Student: The target is a toxin from Cyclobacteriaceae, possibly a single domain of it, with this sequence: MGDYKLSNAAKRDLSSIYEFGIETFGIHQARIYLNKLHKAFLILAENRELGHDVSEFAEGLRRYIFDSHAIFYLPIDSGVFIVRVLGQQMDYKKHIK

The starting design is a 63-residue minibinder: EEEEEEKEKEKKEFKKMVRRFRRILQKLIKRSGLSDEEAKEILEDFRESLKIIKKIFGFEEED

Co-folded model of the target and the binder:
């Protein structure tokens, strides 16, 4: 079926999300959220047009809002390429370049 | 090959990240005065979290 792959920046985003979760909510909740993100990535890989077109930030870029984060991704033949996972209230223009 | 060097770099960065997480957890456990059982549950949860992170990052770690 469809697969997903993370950019290096998205891997760092996920690391920061997990660390923040440990410090703020505890390791159990941080793990639950990681698993939720994994499932969201799988859903996007199966439904590549589910997010919104945000080509104004970068050509072909799409955004899917999941809980407290925005998942920025590019559709690819095998599924999706996860570009960034940013806090929903962040200034995306400063973080996507 | 450059592709193999990039994979090795990613593996090193992952290992550094895991060490950082472990240090954070050990400090929190020590400061919190947790029972041995509570500490064990936290470390088990961390191990489970690493399985998820490896899956998300696309790594498969053999024993």
């Amino acid at each position: 079926m469809g697969d997903y792959k993370l950019s290096n920046a998205a891997k760092r985003d996920l690391s920061s999300i997990y660390e923040f979760g440990i410090e703020t909510f505890g390791i159990h909740q941080a793990r639950i959220y990681l698993n939720k993100l994994h499932k969201a990535f799988l859903i996007l890989a199966e439904n590549r047009e589910l997010g919104h077109d945000v080509s104004e930030f970068a050509e072909g870029l799409r955004r899917y809002i999941f809980d407290s984060h925005a998942i920025f991704y590019l559709p690819i033949d095998s599924g999706v390429f996860i570009v960034r996972v940013l806090g929903q209230q962040m200034d995306y223009k400063k973080h996507i370049k | 090959e450059e592709e193999e060097e990039e994979k090795e770099k990613e593996k090193k960065e992952f290992k550094k990240m895991v060490r950082r997480f472990r240090r954070i957890l050990q400090k929190l456990i020590k400061r919190s005065g947790l029972s041995d059982e509570e500490a064990k549950e936290i470390l088990e949860d961390f191990r489970e979290s690493l399985k998820i992170i490896k899956k998300i990052f696309g790594f498969e770690e053999e024993d």

Where do they meet?

Tutor: Every structure and outcome here reflects a computed view of the interface, not a laboratory measurement. Two binder helices lie against a mostly helical site. On the first, Phe21 rests on target Ser15 and Tyr18, while Arg20 pairs with target Glu19. On the second, Asp45 engages target His28 and Arg31, and Phe46, Ser49 and Ile53 gather around target Tyr18. Binder Ile56 and Phe57 cover the area near target Leu14. Each variant is compared with its parent, the best design so far.

Student: What consequence does changing binder phenylalanine 46 to histidine, isoleucine 52 to valine and phenylalanine 57 to tyrosine have?

Tutor: Predicted binding becomes weaker. In the parent's second helix, Phe46 lies against target Tyr18 and Ile27, Ile52 against target Arg31, Leu34 and Asn35, and Phe57 against target Lys11 and Leu14. Smaller or more polar side chains may loosen this packing, but the variant has no reliable placement to inspect.

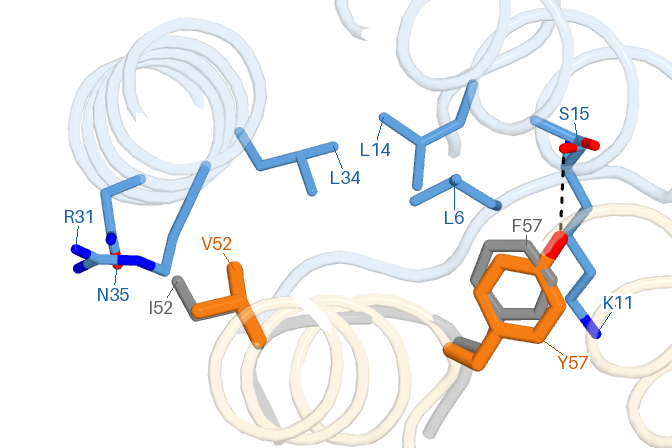
Binder phenylalanine 57 to tyrosine and isoleucine 52 to valine, old side chains gray and new ones orange, with target Lys11, Leu14, Leu34 and Asn35 in blue. In every panel, a dashed line is a polar contact in that particular model; only those that persist from model to model count as bonds in the text.

Student: What is the expected affinity change for glutamate 48 to leucine, serine 49 to lysine and isoleucine 56 to methionine?

Tutor: A large decrease, with the bound arrangement left uncertain. Binder Glu48 only grazes target Arg31, but Ser49 hydrogen-bonds to target Tyr18, and Ile56 nestles among target Leu6, Leu14, His38 and Phe41. A long, positive lysine may fit poorly beside that arginine, and methionine may fill the hydrophobic patch less well.

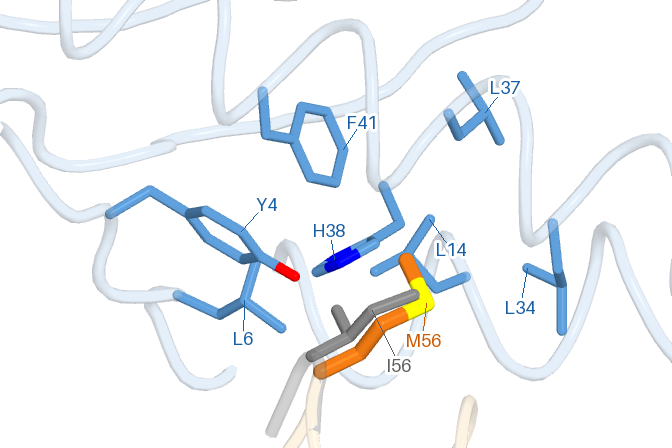
Binder isoleucine 56 to methionine, with target Leu6, Leu14, His38 and Phe41.

Student: What happens with isoleucine 24 to threonine and phenylalanine 57 to glycine?

Tutor: Predicted binding falls sharply, and no dependable complex emerges. Threonine offers less nonpolar surface where binder Ile24 leans on target Glu19. Glycine removes the ring that covers target Lys11 and Leu14, and may also destabilize the helix.

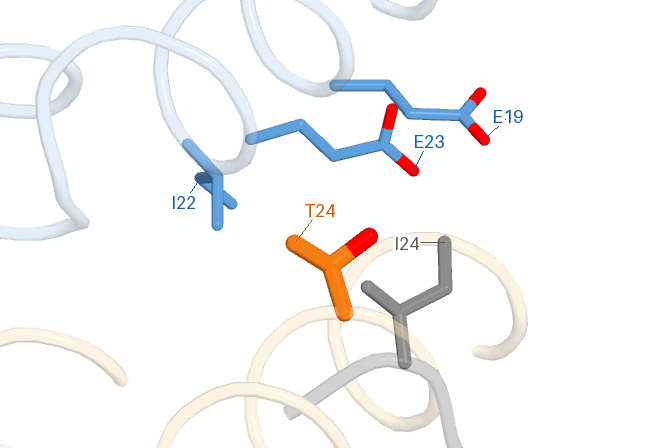
Binder isoleucine 24 to threonine, with target Glu19, Ile22 and Glu23.

Student: Are arginine 20 to lysine, phenylalanine 21 to leucine and phenylalanine 46 to tryptophan good or bad news?

Tutor: Bad news for predicted binding. Binder Lys20 keeps the salt bridge to target Glu19 but lacks arginine's hydrogen bond to target Ser15. Binder Leu21 also leaves that serine, and Trp46 holds target Ile27 but loses Tyr18. Thinner coverage of the site's center may be the cost.

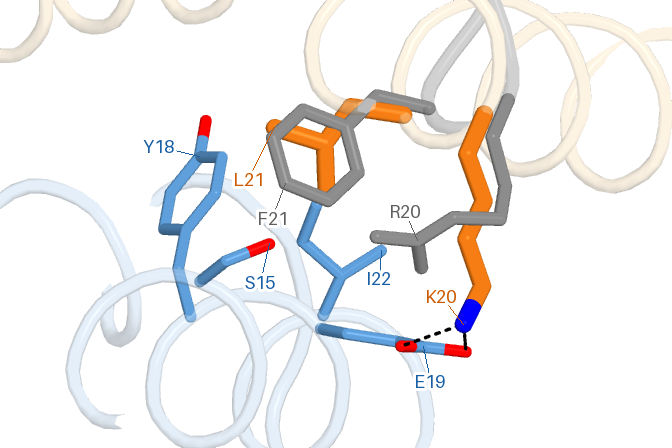
Binder phenylalanine 21 to leucine and arginine 20 to lysine, with target Ser15, Tyr18 and Glu19.

Student: What follows from leucine 25 to serine and phenylalanine 57 to methionine?

Tutor: Modelled binding becomes much weaker. The parent's Leu25 sits against target Ile22 and Ile27, a greasy surface that small, polar serine probably suits poorly. Methionine meanwhile replaces a rigid ring beside target Leu14 with a flexible chain. The new contacts are too uncertain to describe.

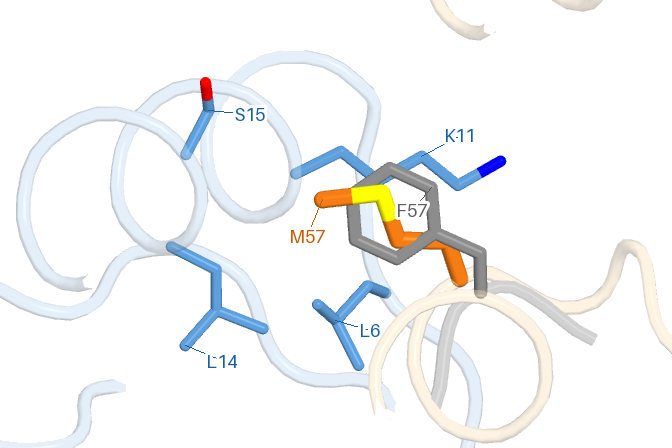
Binder phenylalanine 57 to methionine, with target Leu6, Lys11 and Leu14.

Student: How is affinity expected to change with leucine 25 to phenylalanine, aspartate 45 to methionine and phenylalanine 57 to leucine?

Tutor: A steep drop is predicted, without a trustworthy structure. Methionine cannot reproduce binder Asp45's salt bridge to target Arg31 and is a poor substitute in its hydrogen bond to target His28. Added bulk at binder position 25 and reduced bulk at 57 could also contribute.

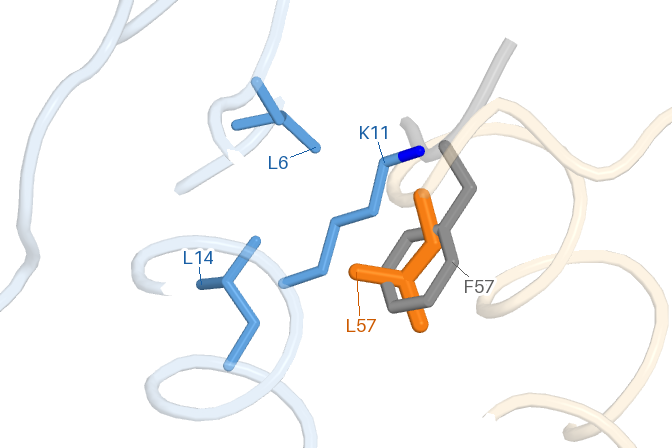
Binder phenylalanine 57 to leucine, with target Leu6, Lys11 and Leu14.

Student: What happens with aspartate 45 to phenylalanine, isoleucine 52 to tryptophan and phenylalanine 57 to glutamate?

Tutor: Computed binding goes far down, and the binder's position is unresolved. Target Arg31 again loses its acidic partner, tryptophan may crowd target Leu34 and Asn35, and glutamate brings charge toward nonpolar target Leu14. Any of these could be responsible.

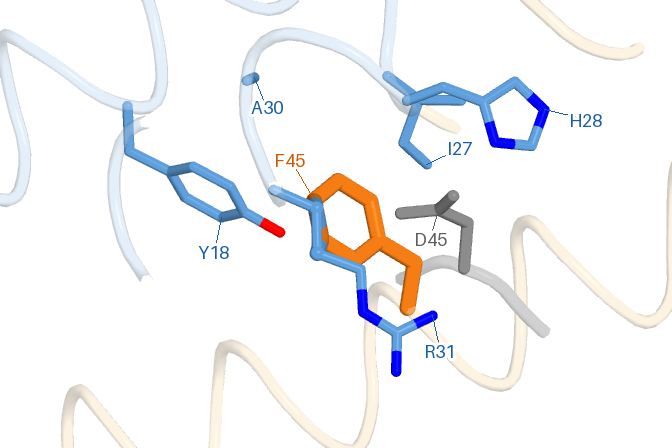
Binder aspartate 45 to phenylalanine, with target Ile27, His28 and Arg31.

Student: Is it good or bad news to change phenylalanine 21 to tryptophan, isoleucine 53 to leucine and phenylalanine 57 to tyrosine?

Tutor: Neither; predicted binding is about the same, so the parent stays. Binder Trp21 extends to target Glu19 and Ile22, and Leu53 preserves the packing against target Tyr18 and Leu34. Binder Tyr57 trades target Leu14 for hydrogen bonds to target Ser15 and the Lys11 backbone, while binder Met17 and Arg20 release that serine. Gains and losses may cancel.

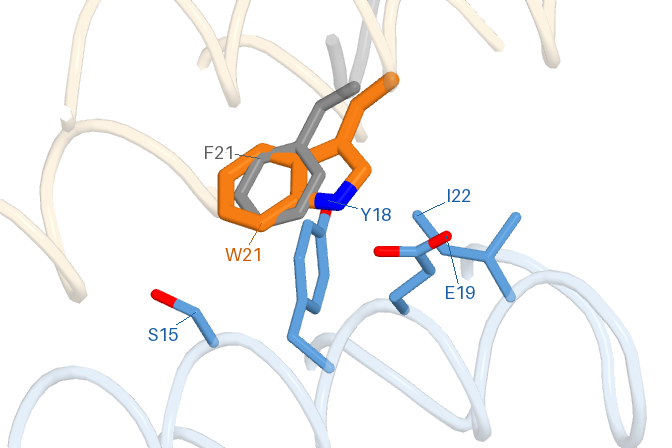
Binder phenylalanine 21 to tryptophan, with target Ser15, Tyr18, Glu19 and Ile22.

Student: What consequence do glutamate 10 to aspartate and phenylalanine 21 to tyrosine have?

Tutor: Binding is predicted to weaken. Binder Asp10 loses the salt bridge to target Lys11, plausibly because it is shorter. Binder Tyr21 gains a hydrogen bond to target Ser15, but binder Met17 and Arg20 lose their contacts there.

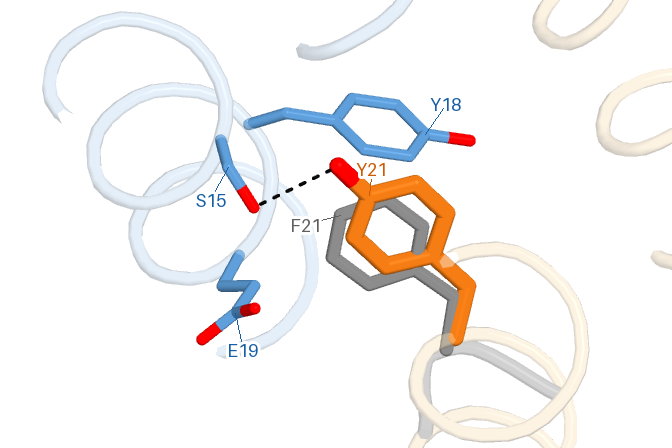
Binder phenylalanine 21 to tyrosine, with target Ser15, Tyr18 and Glu19.

Student: What affinity change is expected from leucine 25 to glutamate, phenylalanine 46 to isoleucine and phenylalanine 57 to tyrosine?

Tutor: A large decrease, with no credible bound geometry. Binder Leu25 and Phe46 both touch target Ile27, so a charge at one and a branched side chain at the other may disrupt a shared hydrophobic patch. Binder Tyr57 is tolerated in other company, making it a less obvious suspect.

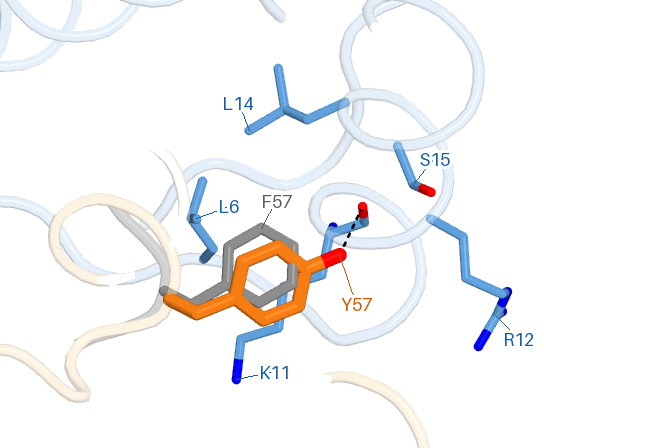
Binder phenylalanine 57 to tyrosine, with target Lys11, Leu14 and Ser15.

Student: What happens with phenylalanine 46 to threonine, isoleucine 53 to leucine and phenylalanine 57 to tyrosine?

Tutor: Predicted binding drops greatly, and the new interface cannot be read reliably. The latter two substitutions are tolerated alongside binder Trp21, so suspicion falls on threonine, a poor helix former replacing the ring against target Tyr18 and Ile27. The tryptophan's absence could matter too.

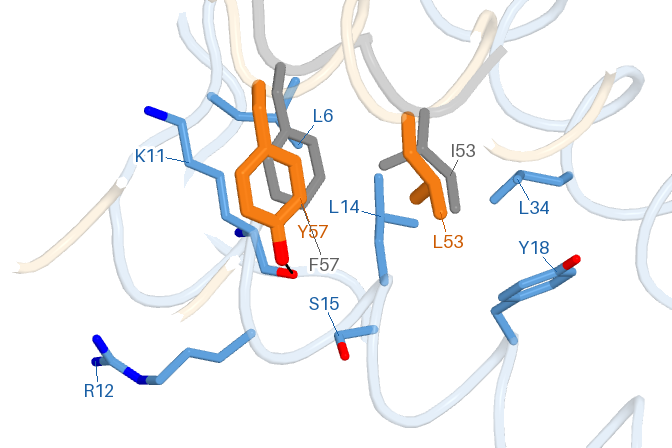
Binder phenylalanine 57 to tyrosine and isoleucine 53 to leucine, with target Lys11, Leu14, Tyr18 and Leu34.

Student: Are leucine 25 to isoleucine and lysine 55 to glycine good or bad news?

Tutor: Neither, as modelled, and the starting design remains the parent. Binder Ile25 still supplies a hydrophobic partner for target Ile22 and Ile27. Glycine gives up lysine's contact with target His38 and merely brushes target Tyr4, suggesting that the lysine contributes little.

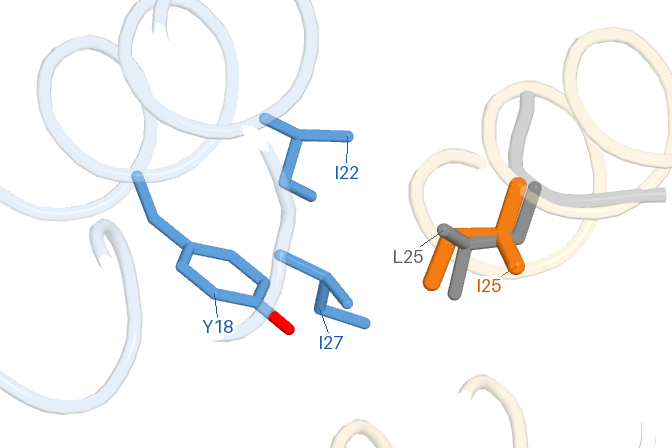
Binder leucine 25 to isoleucine, with target Tyr18, Ile22 and Ile27.

Student: What follows from aspartate 45 to glutamate and isoleucine 53 to leucine?

Tutor: Predicted binding becomes stronger, and this variant becomes the parent. Binder Glu45 keeps the hydrogen bond to target His28 and the salt bridge to target Arg31, while Leu53 still meets target Tyr18 and Leu34. Binder Glu48 now lies against that arginine in place of Ser49 and Ile52, and Phe57 loses target Leu14. The longer acid may reach its partners more comfortably, but the contacts do not clearly explain the gain.

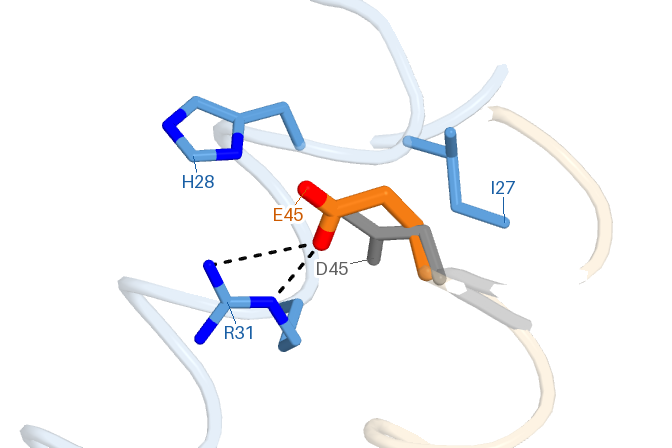
Binder aspartate 45 to glutamate, with target Ile27, His28 and Arg31.

Student: What is the expected affinity change for glutamate 1 to aspartate, methionine 17 to aspartate and phenylalanine 21 to tryptophan?

Tutor: An increase, and all three carry forward. Where binder Met17 simply touches target Ser15, Asp17 hydrogen-bonds to it and forms a salt bridge with target Arg12. Binder Trp21 keeps phenylalanine's contacts, reaches target Ile22 and hydrogen-bonds to target Glu19, although binder Leu25 loses that isoleucine. Binder Glu6 and Glu10 gain hydrogen bonds to target Asn8, while Asp1, in a loop, has no lasting contact. Better polar matching along the first helix probably helps, though no substitution is isolated.

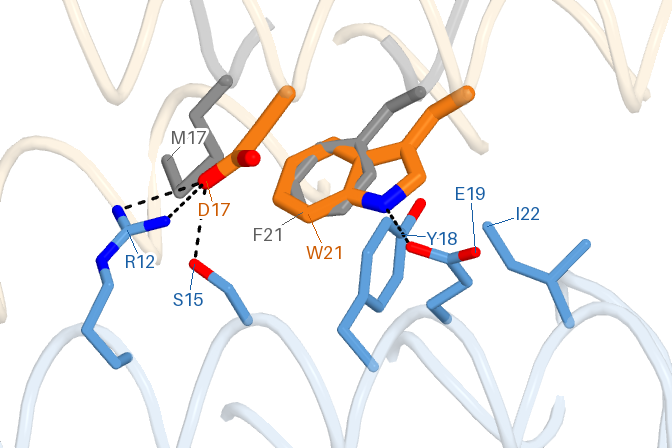
Binder phenylalanine 21 to tryptophan and methionine 17 to aspartate, with target Arg12, Ser15, Tyr18, Glu19 and Ile22.

Student: What happens with glutamate 13 to glutamine, leucine 28 to arginine and phenylalanine 46 to alanine?

Tutor: Predicted binding roughly stays put, so none is kept. Binder Ala46 retains target Ile27 but loses Tyr18, which also loses its hydrogen bond with binder Ser49. Two previously marginal positions may compensate: binder Gln13 settles against target Arg12, and Arg28 hydrogen-bonds to the backbone of target Glu23.

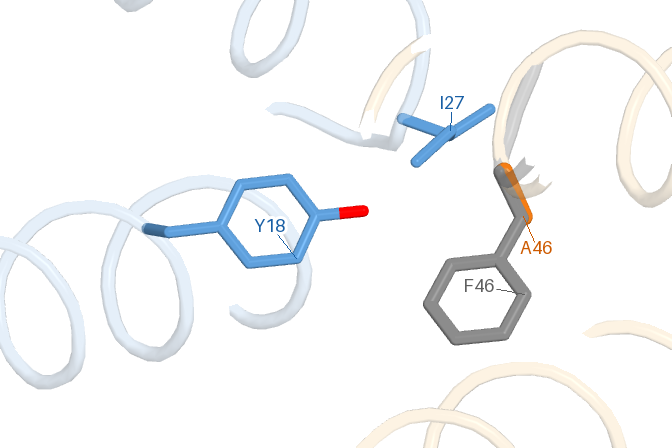
Binder phenylalanine 46 to alanine, with target Tyr18 and Ile27.

Student: Are phenylalanine 46 to alanine and serine 49 to alanine good or bad news?

Tutor: Bad news for computed binding. Binder Ala46 again falls short of target Tyr18, and Ala49 touches that tyrosine and target Arg31 but has no hydroxyl for hydrogen bonding. Binder Trp21 also loses target Ile22, though binder Leu25 regains it. The previous variant tolerates similar losses at the tyrosine, so the difference may lie in its compensating contacts.

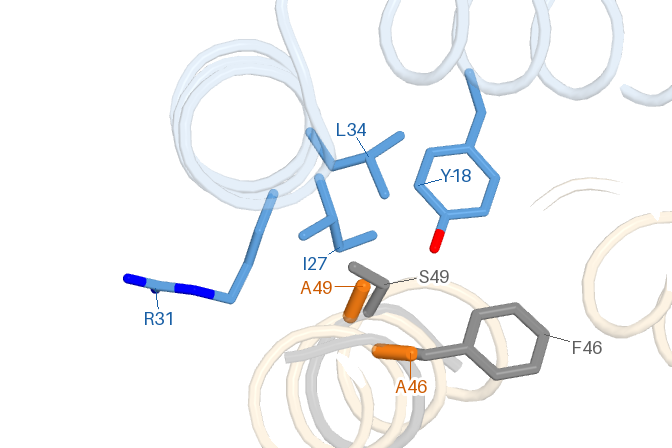
Binder serine 49 to alanine and phenylalanine 46 to alanine, with target Tyr18, Ile27 and Arg31.

Student: Which design comes out best overall?

Tutor: The one carrying Asp1, Asp17, Trp21, Glu45 and Leu53. It has a confidently modelled interface and is predicted to bind far better than the start: DEEEEEKEKEKKEFKKDVRRWRRILQKLIKRSGLSDEEAKEILEEFRESLKILKKIFGFEEED

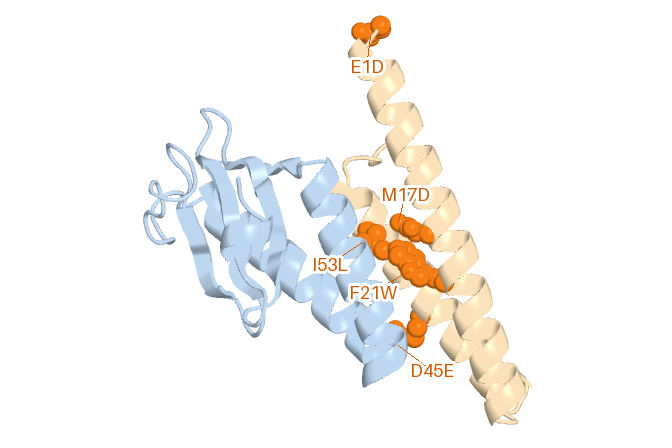
The whole final complex, target pale blue and binder pale orange, with side chains that differ from the start as orange spheres.

Student: What does this target want from a binder?

Tutor: The predictions favor a hydrophobic center flanked by matched charges. On the first helix, that means aspartate at 17 for target Arg12 and Ser15, arginine at 20 for target Glu19, and tryptophan at 21 spanning target Ser15 to Ile22. Glutamates at 6 and 10 reach target Asn8, and leucine or isoleucine at 25 suits target Ile27.

On the second helix, they favor glutamate at 45 for target His28 and Arg31, with phenylalanine at 46, serine at 49 and leucine at 53 around target Tyr18. Isoleucines at 52 and 56 and phenylalanine at 57 cover the target's nonpolar surface from Leu34 to Leu14. Binder position 55 looks permissive, and the ring at 46 seems dispensable when contacts are added elsewhere.

They disfavor variants that remove the acid at 45, make 25 polar, put lysine at 49 or strip the aromatic ring from 57. Because the substitutions come in groups, each of these preferences remains an inference.